# Designing a minibinder against a PemK-like protein

The target is a PemK-like protein from Rhodobacterales.

Target sequence: MTDSDTPKIGQVWRYPYLWSHEADAGRIEGAKQRPTAVSLLTTNKEGEDVVMLVPLTTLDPAGNPFAVKVPETELRRAGLDPAVQAWVIANEYNFEAYKRTYYLEPGAHQGQFSSMFIKLVQGKMVEAIKSRKAKGVSRN

Starting binder: QRRIVYAFVVKIDDDDDDDPVSLLIVAYPRGNSSTYDFDLLDTDGDLVENAYIADGYLYYTIDGVEKRIPDDDAELQ

Here is the predicted structure of the unmutated complex.
Amino acid sequence: MTDSDTPKIGQVWRYPYLWSHEADAGRIEGAKQRPTAVSLLTTNKEGEDVVMLVPLTTLDPAGNPFAVKVPETELRRAGLDPAVQAWVIANEYNFEAYKRTYYLEPGAHQGQFSSMFIKLVQGKMVEAIKSRKAKGVSRN
Amino acid sequence: QRRIVYAFVVKIDDDDDDDPVSLLIVAYPRGNSSTYDFDLLDTDGDLVENAYIADGYLYYTIDGVEKRIPDDDAELQ
């Protein structure tokens, strides 16, 4: 076990994702585990590692300009069924100091997007933030 | 009172450009819930090496020089 203990940008994890509308309704737990990608990392003032996470969905994004279709090759990299269409939603995030929650357990790691694909997702996140269309939920 | 709670450095690497560009993504609360809004800090295209929140300020480093702005975000509103 070398560096598999630390989440890395591009990794896809099964994660109890909490949508912003669920959090607005007072929920504190995600309804289900879903594939979720590590999009960005930082360190907080206490020196703890913080992850920003973007969810995947198989539901048609209905014209959401910030949904990124996942190519078949990237579905395979992520450990997902390449026969099932999926999108990354780049205008909704969860973020946390991940060592506090233990949601990112070793058994939840499914795979990893290529650096090219996660950079495309990051670009869509920047577009969403610049347009003031991005929302996030703290899991801490 | 809204304040910046987190800052993420995102590096945009465009194969068509000579140098990558850094942006600061800042997060601040939307009220009394656990939900947050985000904004971008424009550093005039400079590469940001580090960013963190401390003692009422957002600190960030460009070319080895640490700078700061108040976390109460008058310019971000």

All structures and binding effects described here are computed predictions, not measurements.

## 1. F38→Q and D39→N

Compared with the starting design, does this variant improve binding?

Result: No, predicted binding declines sharply.

Both swaps lie in the binder's third strand. F38 nestles among target M52, Y93, F95, I129 and A134–G136, while binder D39 forms a salt bridge with target R132. The variant cannot be placed reliably on the target. Glutamine probably suits this largely hydrophobic site poorly, though the two swaps cannot be judged separately.

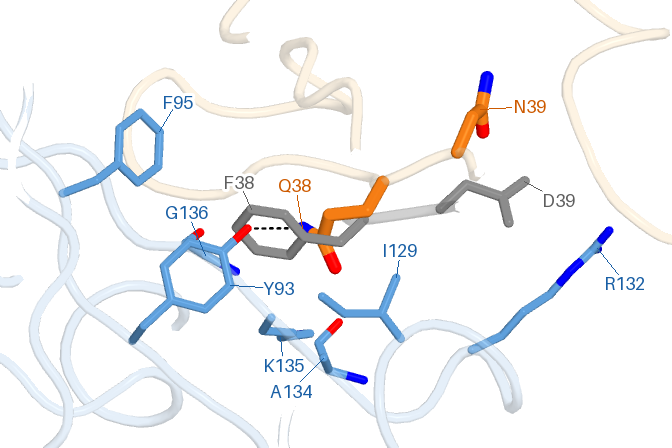
F38→Q and D39→N near target Y93, F95, I129 and R132, with old side chains gray, new ones orange and target residues blue. Dashes in these pictures mark polar contacts in a single prediction; some don't hold up in repeat predictions, and the text doesn't count them.

## 2. Y6→H, R30→W and D39→L

Do these swaps bring a gain of affinity?

Result: No, they reduce predicted affinity.

In the binder's first strand, Y6 rests on target F95, whereas histidine finds no lasting partner. The binder's loop residue R30 gives up its salt bridge to target D24, and leucine at 39 touches target R132 without pairing with its charge. The backbone hydrogen bond from binder S34 to target S138 also disappears. These losses may add up.

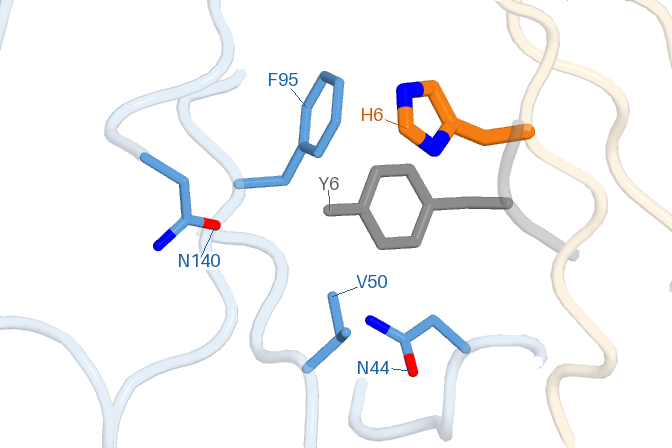
Y6→H with target N44, V50, F95 and N140.

## 3. T35→Y and D39→Q

Is this pair favourable or unfavourable for binding?

Result: Neither; the prediction looks neutral.

In the binder's third strand, tyrosine keeps threonine's contact with target A23, still hydrogen-bonds to D24 and also reaches V137. However, binder R30 and position 39 both lose their salt bridges. Gains and losses may cancel, so the starting design remains the running best.

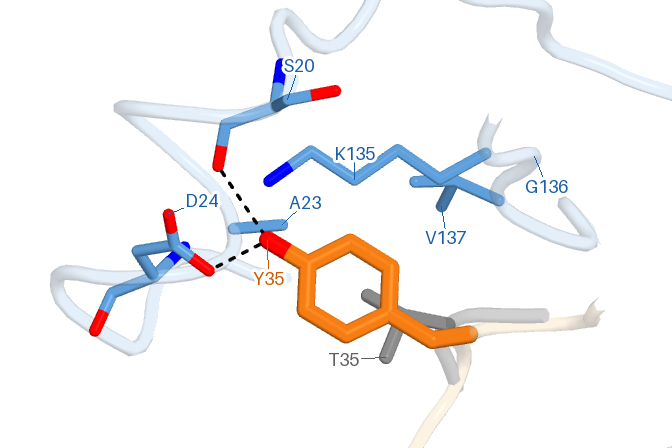
T35→Y with target A23, D24 and V137.

## 4. I25→R and R30→K

Does this variant enhance binding to the target?

Result: No, it greatly reduces modelled binding.

I25, in the binder's second strand, lies against target I129. No dependable bound arrangement emerges after the swaps. Lysine preserves the charge at binder position 30, so the likelier cause is arginine bringing a charge to a hydrophobic contact.

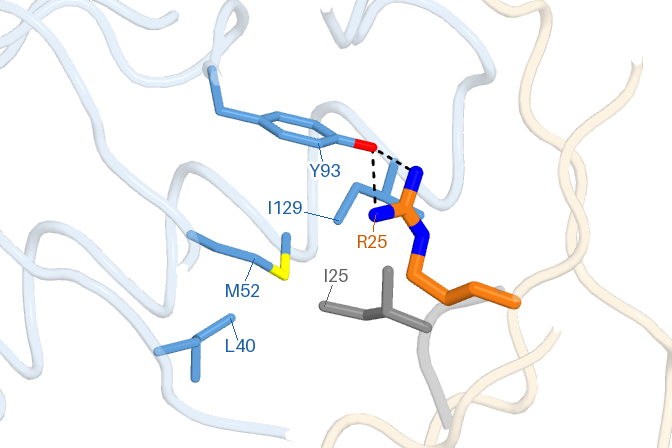
I25→R with target L40, M52, Y93 and I129.

## 5. L23→E and Y36→M

Is this variant a gain, a loss or neutral for binding?

Result: A large predicted loss.

L23, in the binder's second strand, meets target V126. Y36, in the third, lies against target F95 and S138 and makes a backbone hydrogen bond to G136. The variant's placement is uncertain. A charge beside valine and the removal of an aromatic ring could each be costly.

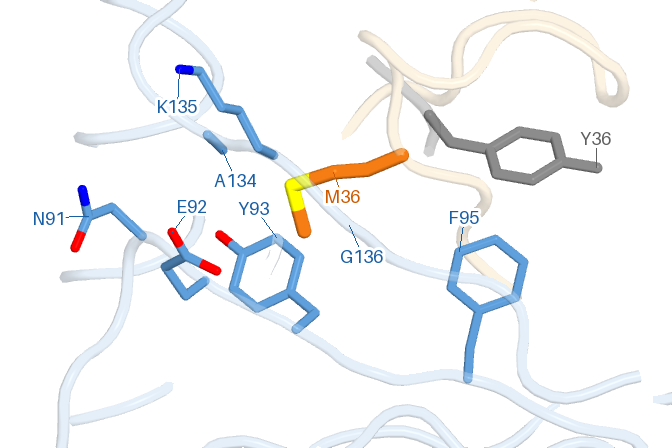
Y36→M laid onto the earlier design's pose, with target Y93, F95 and G136.

## 6. R30→Y and Y36→E

What is the expected outcome relative to the running best?

Result: Binding is likely to be severely impaired.

Tyrosine cannot reproduce binder R30's salt bridge to target D24, and glutamate offers a charge where binder Y36 offered a ring to target F95. Either could matter, but the model gives no trustworthy complex to inspect.

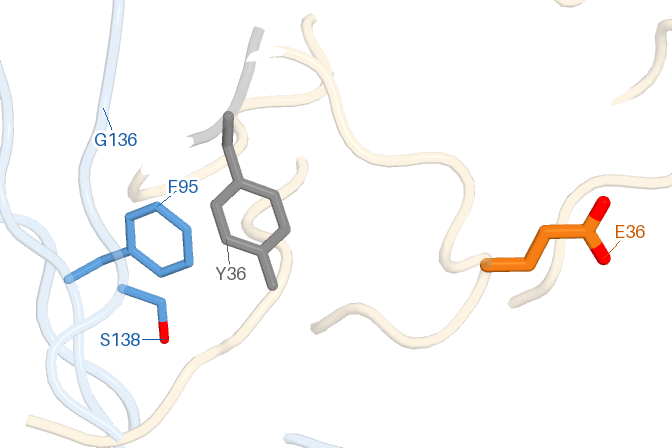
Y36→E laid onto the earlier design's pose, with target F95, G136 and S138.

## 7. F8→T and Y36→K

Compared with the running best, does this variant bind better?

Result: No, computed binding falls steeply.

F8, in the binder's first strand, covers target L40, T42, V50 and M52. Threonine is much smaller, and lysine removes the ring at binder position 36. The variant finds no settled position, plausibly because it loses aromatic packing on both strands.

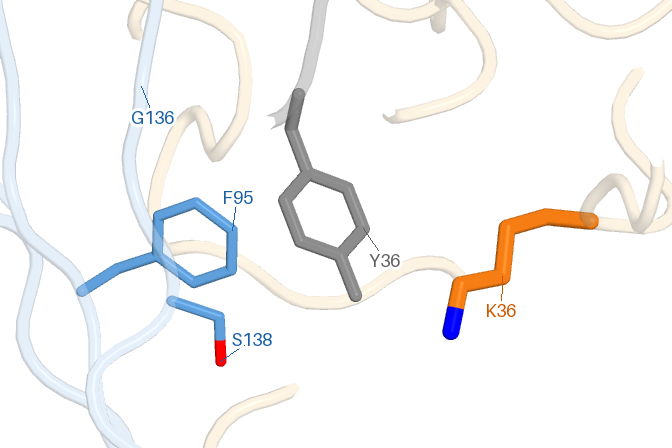
Y36→K laid onto the earlier design's pose, with target F95, G136 and S138.

## 8. Y36→T, A51→Q and I53→V

Do these swaps raise affinity?

Result: No, expected affinity drops.

In the binder's fourth strand, A51 only grazes target T42 and T43, and I53 brushes target K45. Binder Y36 is much more involved, so its replacement is the natural suspect, although the variant's binding mode is unresolved. Methionine, glutamate, lysine and threonine at 36 all accompany losses, always alongside other swaps.

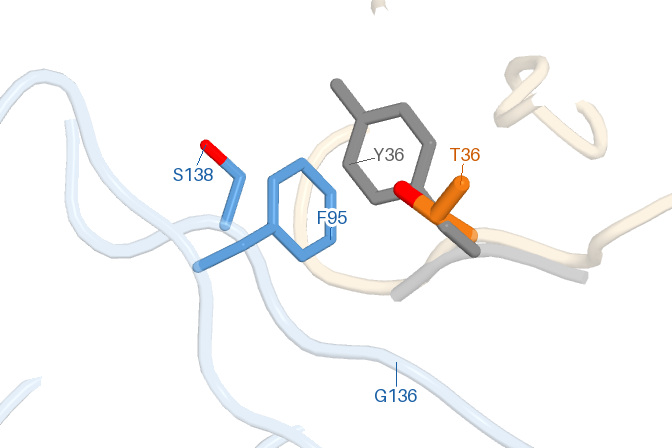
Y36→T with target F95, G136 and S138.

## 9. A7→D and I25→R

Is this combination favourable or unfavourable?

Result: Strongly unfavourable, by prediction.

A7, in the binder's first strand, makes a backbone hydrogen bond to target T42. Aspartate tends to disfavour strands and could disturb it. Arginine again replaces the binder's hydrophobic partner for target I129, and again no reliable complex appears, which strengthens the suspicion about position 25.

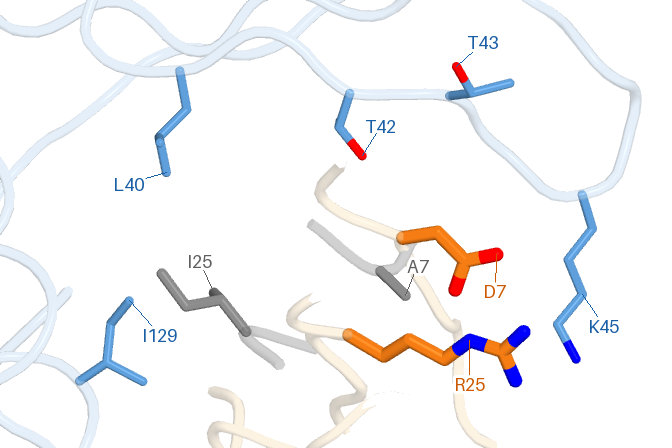
A7→D and I25→R with target L40, T42, T43, K45 and I129.

## 10. F8→H and F38→N

Does this variant strengthen binding?

Result: No, it weakens predicted binding.

Histidine at binder position 8 touches target T42 and F95 but leaves L40, V50 and M52. Asparagine at 38 hydrogen-bonds to target Y93 and, through its backbone, to A134, yet loses M52 and F95. The new hydrogen bonds apparently do not repay the lost hydrophobic packing.

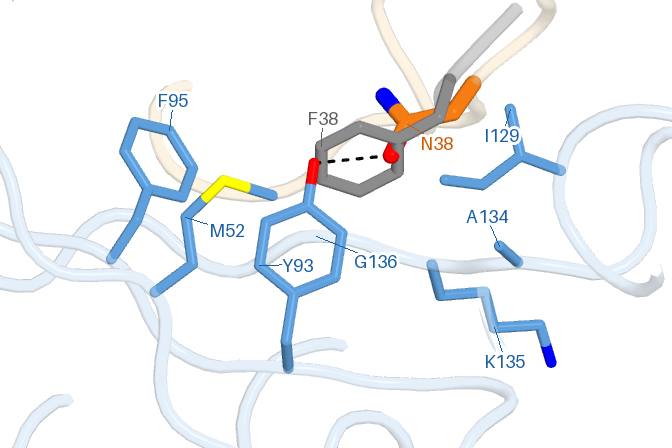
F38→N with target M52, Y93, F95, I129 and A134.

## 11. F38→L and L40→Q

Should this variant be labelled gain, loss or neutral?

Result: Loss, and a large one in the model.

The binder's L40, in its third strand, leans on I129 and K130 of a target helix. Glutamine makes that position polar, while leucine at binder position 38 is smaller than phenylalanine but still hydrophobic. With no convincing placement to examine, chemistry points tentatively to the glutamine.

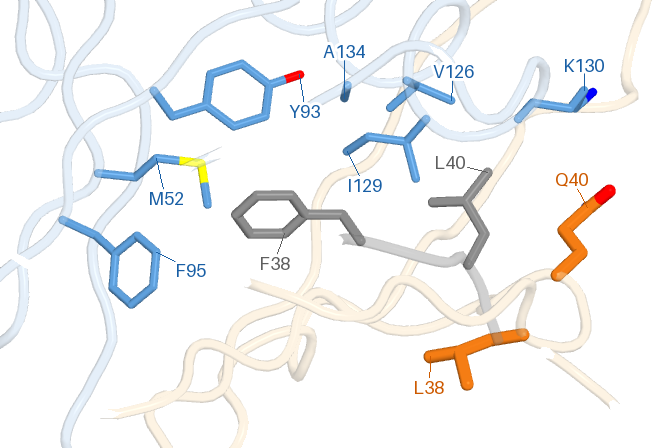
F38→L and L40→Q laid onto the earlier design's pose, with target F95, V126, I129 and K130.

## 12. L40→M and A51→S

How is this variant expected to compare with the running best?

Result: Predicted binding is greatly improved.

Methionine at binder position 40 keeps target I129 and K130 and extends to V126. Its long, flexible, nonpolar side chain may fit the helix better. Serine at 51 makes no persistent contact. Elsewhere, binder I12 now meets target L40 and Q122, and binder F38 gains a backbone hydrogen bond to target A134. The contacts suggest methionine matters more, though it is not tested alone. Both swaps enter the running best.

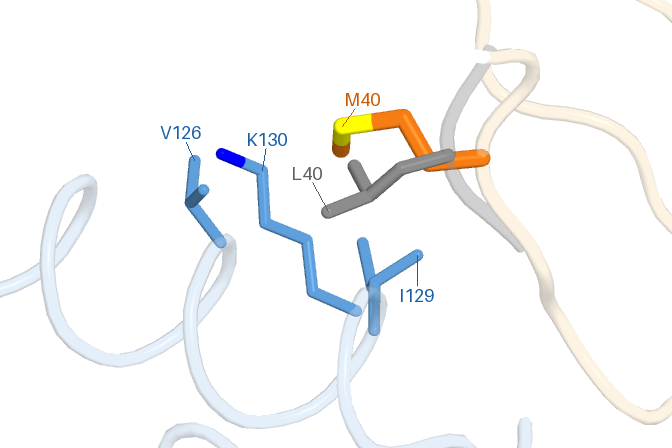
L40→M with target V126, I129 and K130.

## 13. V5→T, N32→S and L47→K

Against the running best, has binding improved?

Result: Yes, computed binding improves.

Position 5, in the binder's first strand, loses a faint touch on target K45. In the binder's loops, S32 now skims target A23 and D24, while position 47 has no regular target contact before or after. These small changes do not explain the gain. All three swaps are carried forward.

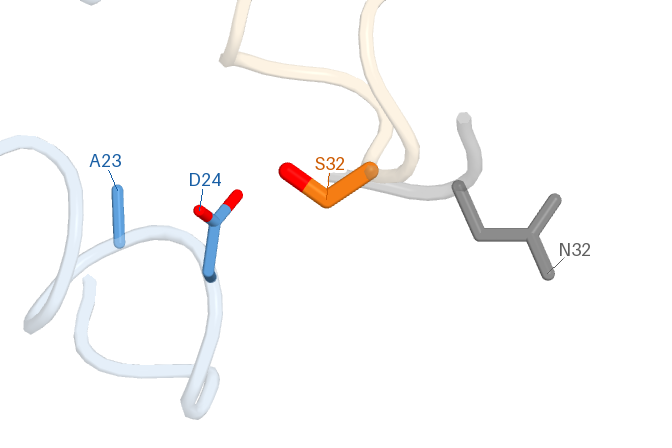
N32→S with target A23 and D24.

## 14. Y6→D, V10→I and F38→L

Do these swaps increase affinity?

Result: No, predicted affinity is about the same.

Binder position 6 trades target F95 for a hydrogen bond to the backbone of K45. Isoleucine at 10, in the first strand, keeps valine's contact with target L40. Leucine at 38 retains target Y93, F95 and I129 but loses M52, which binder I25 picks up. Leucine thus seems tolerable in this setting, adding to the suspicion of L40→Q in variant 11. The running best is unchanged.

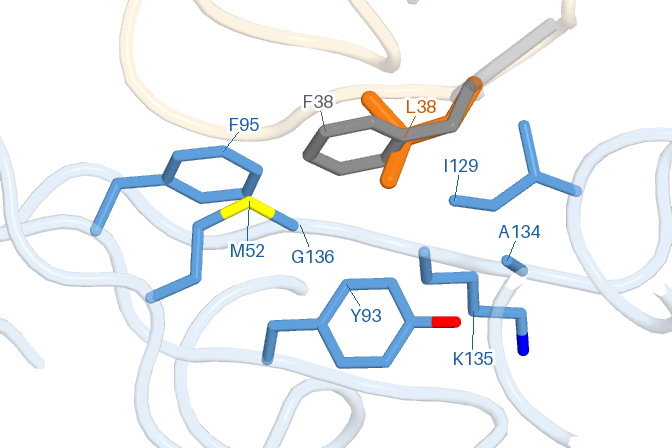
F38→L with target M52, Y93, F95, I129 and A134.

## 15. V10→N and S34→V

Are these swaps favourable or unfavourable for binding?

Result: The prediction is strongly unfavourable.

Asparagine at binder position 10 still touches target L40 and adds a hydrogen bond to T42. Valine at loop position 34 keeps the backbone bond to target S138 and gains V137. The contacts alone do not account for the drop. One possibility is that burying a polar amide against leucine is costly.

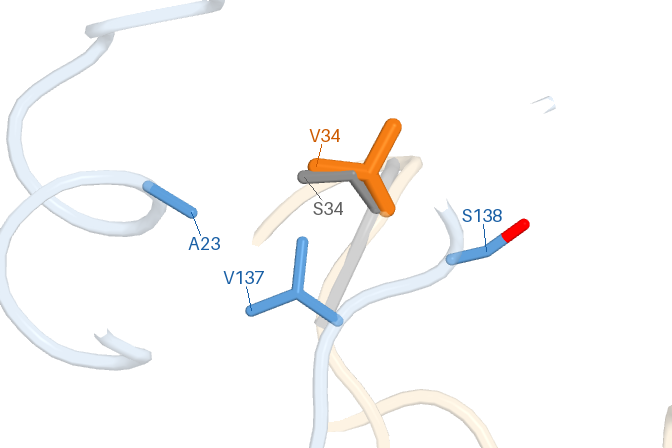
S34→V with target A23, V137 and S138.

## 16. D39→A and D42→E

Does this variant enhance binding?

Result: Yes, it enhances modelled binding.

Alanine at binder position 39 still touches target R132 but gives up the salt bridge, so that charge pair appears dispensable. Glutamate at binder loop position 42 just reaches target K130, and binder V10 gains contact with target T42. The contacts give no clear cause for the improvement. Both swaps are kept.

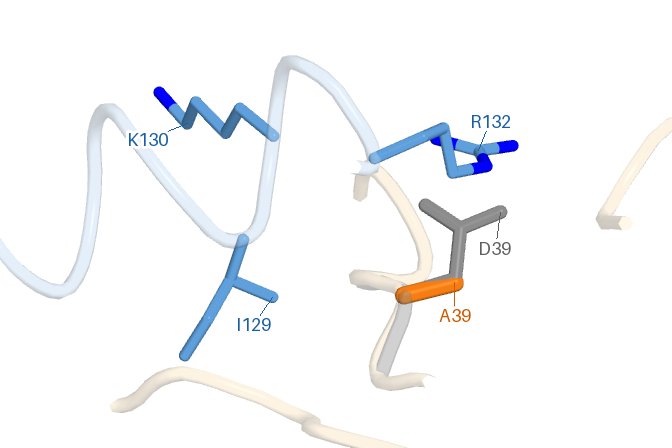
D39→A with target I129, K130 and R132.

## What this target wants from a binder

Variant 16 is the best overall, with a confidently modelled interface and far better predicted binding than the start. It carries V5→T, N32→S, D39→A, L40→M, D42→E, L47→K and A51→S.

Final binder: QRRITYAFVVKIDDDDDDDPVSLLIVAYPRGSSSTYDFAMLETDGDKVENSYIADGYLYYTIDGVEKRIPDDDAELQ

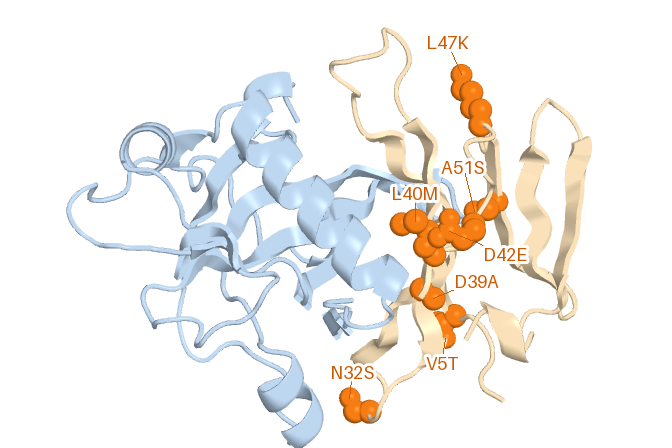
The final complex, with the target pale blue, the binder pale orange and side chains that differ from the start as orange spheres.

The predictions favor a hydrophobic centre, although every swap is tested in company, so individual preferences are inferred. Binder F8 covers target T42, V50 and F95, and Y36 also meets F95; both appear to need their aromatic side chains. Binder position 38 suits phenylalanine, or possibly leucine, against target Y93, F95 and I129. Nonpolar side chains are favored at binder positions 10, 25 and 40, with methionine at 40 spanning target V126, I129 and K130.

Around this centre, the final model has backbone hydrogen bonds from binder V9, S34, Y36 and F38 to target T42, S138, G136 and A134, respectively. Salt bridges join binder R30 to target D24 and binder D15 to target K119. Binder positions 6, 35 and 39 look more adaptable, and 39 needs no negative charge.

The predictions argue against polar or charged replacements at binder positions 8, 10, 23, 25, 36, 38 and 40, even where they offer a new hydrogen bond.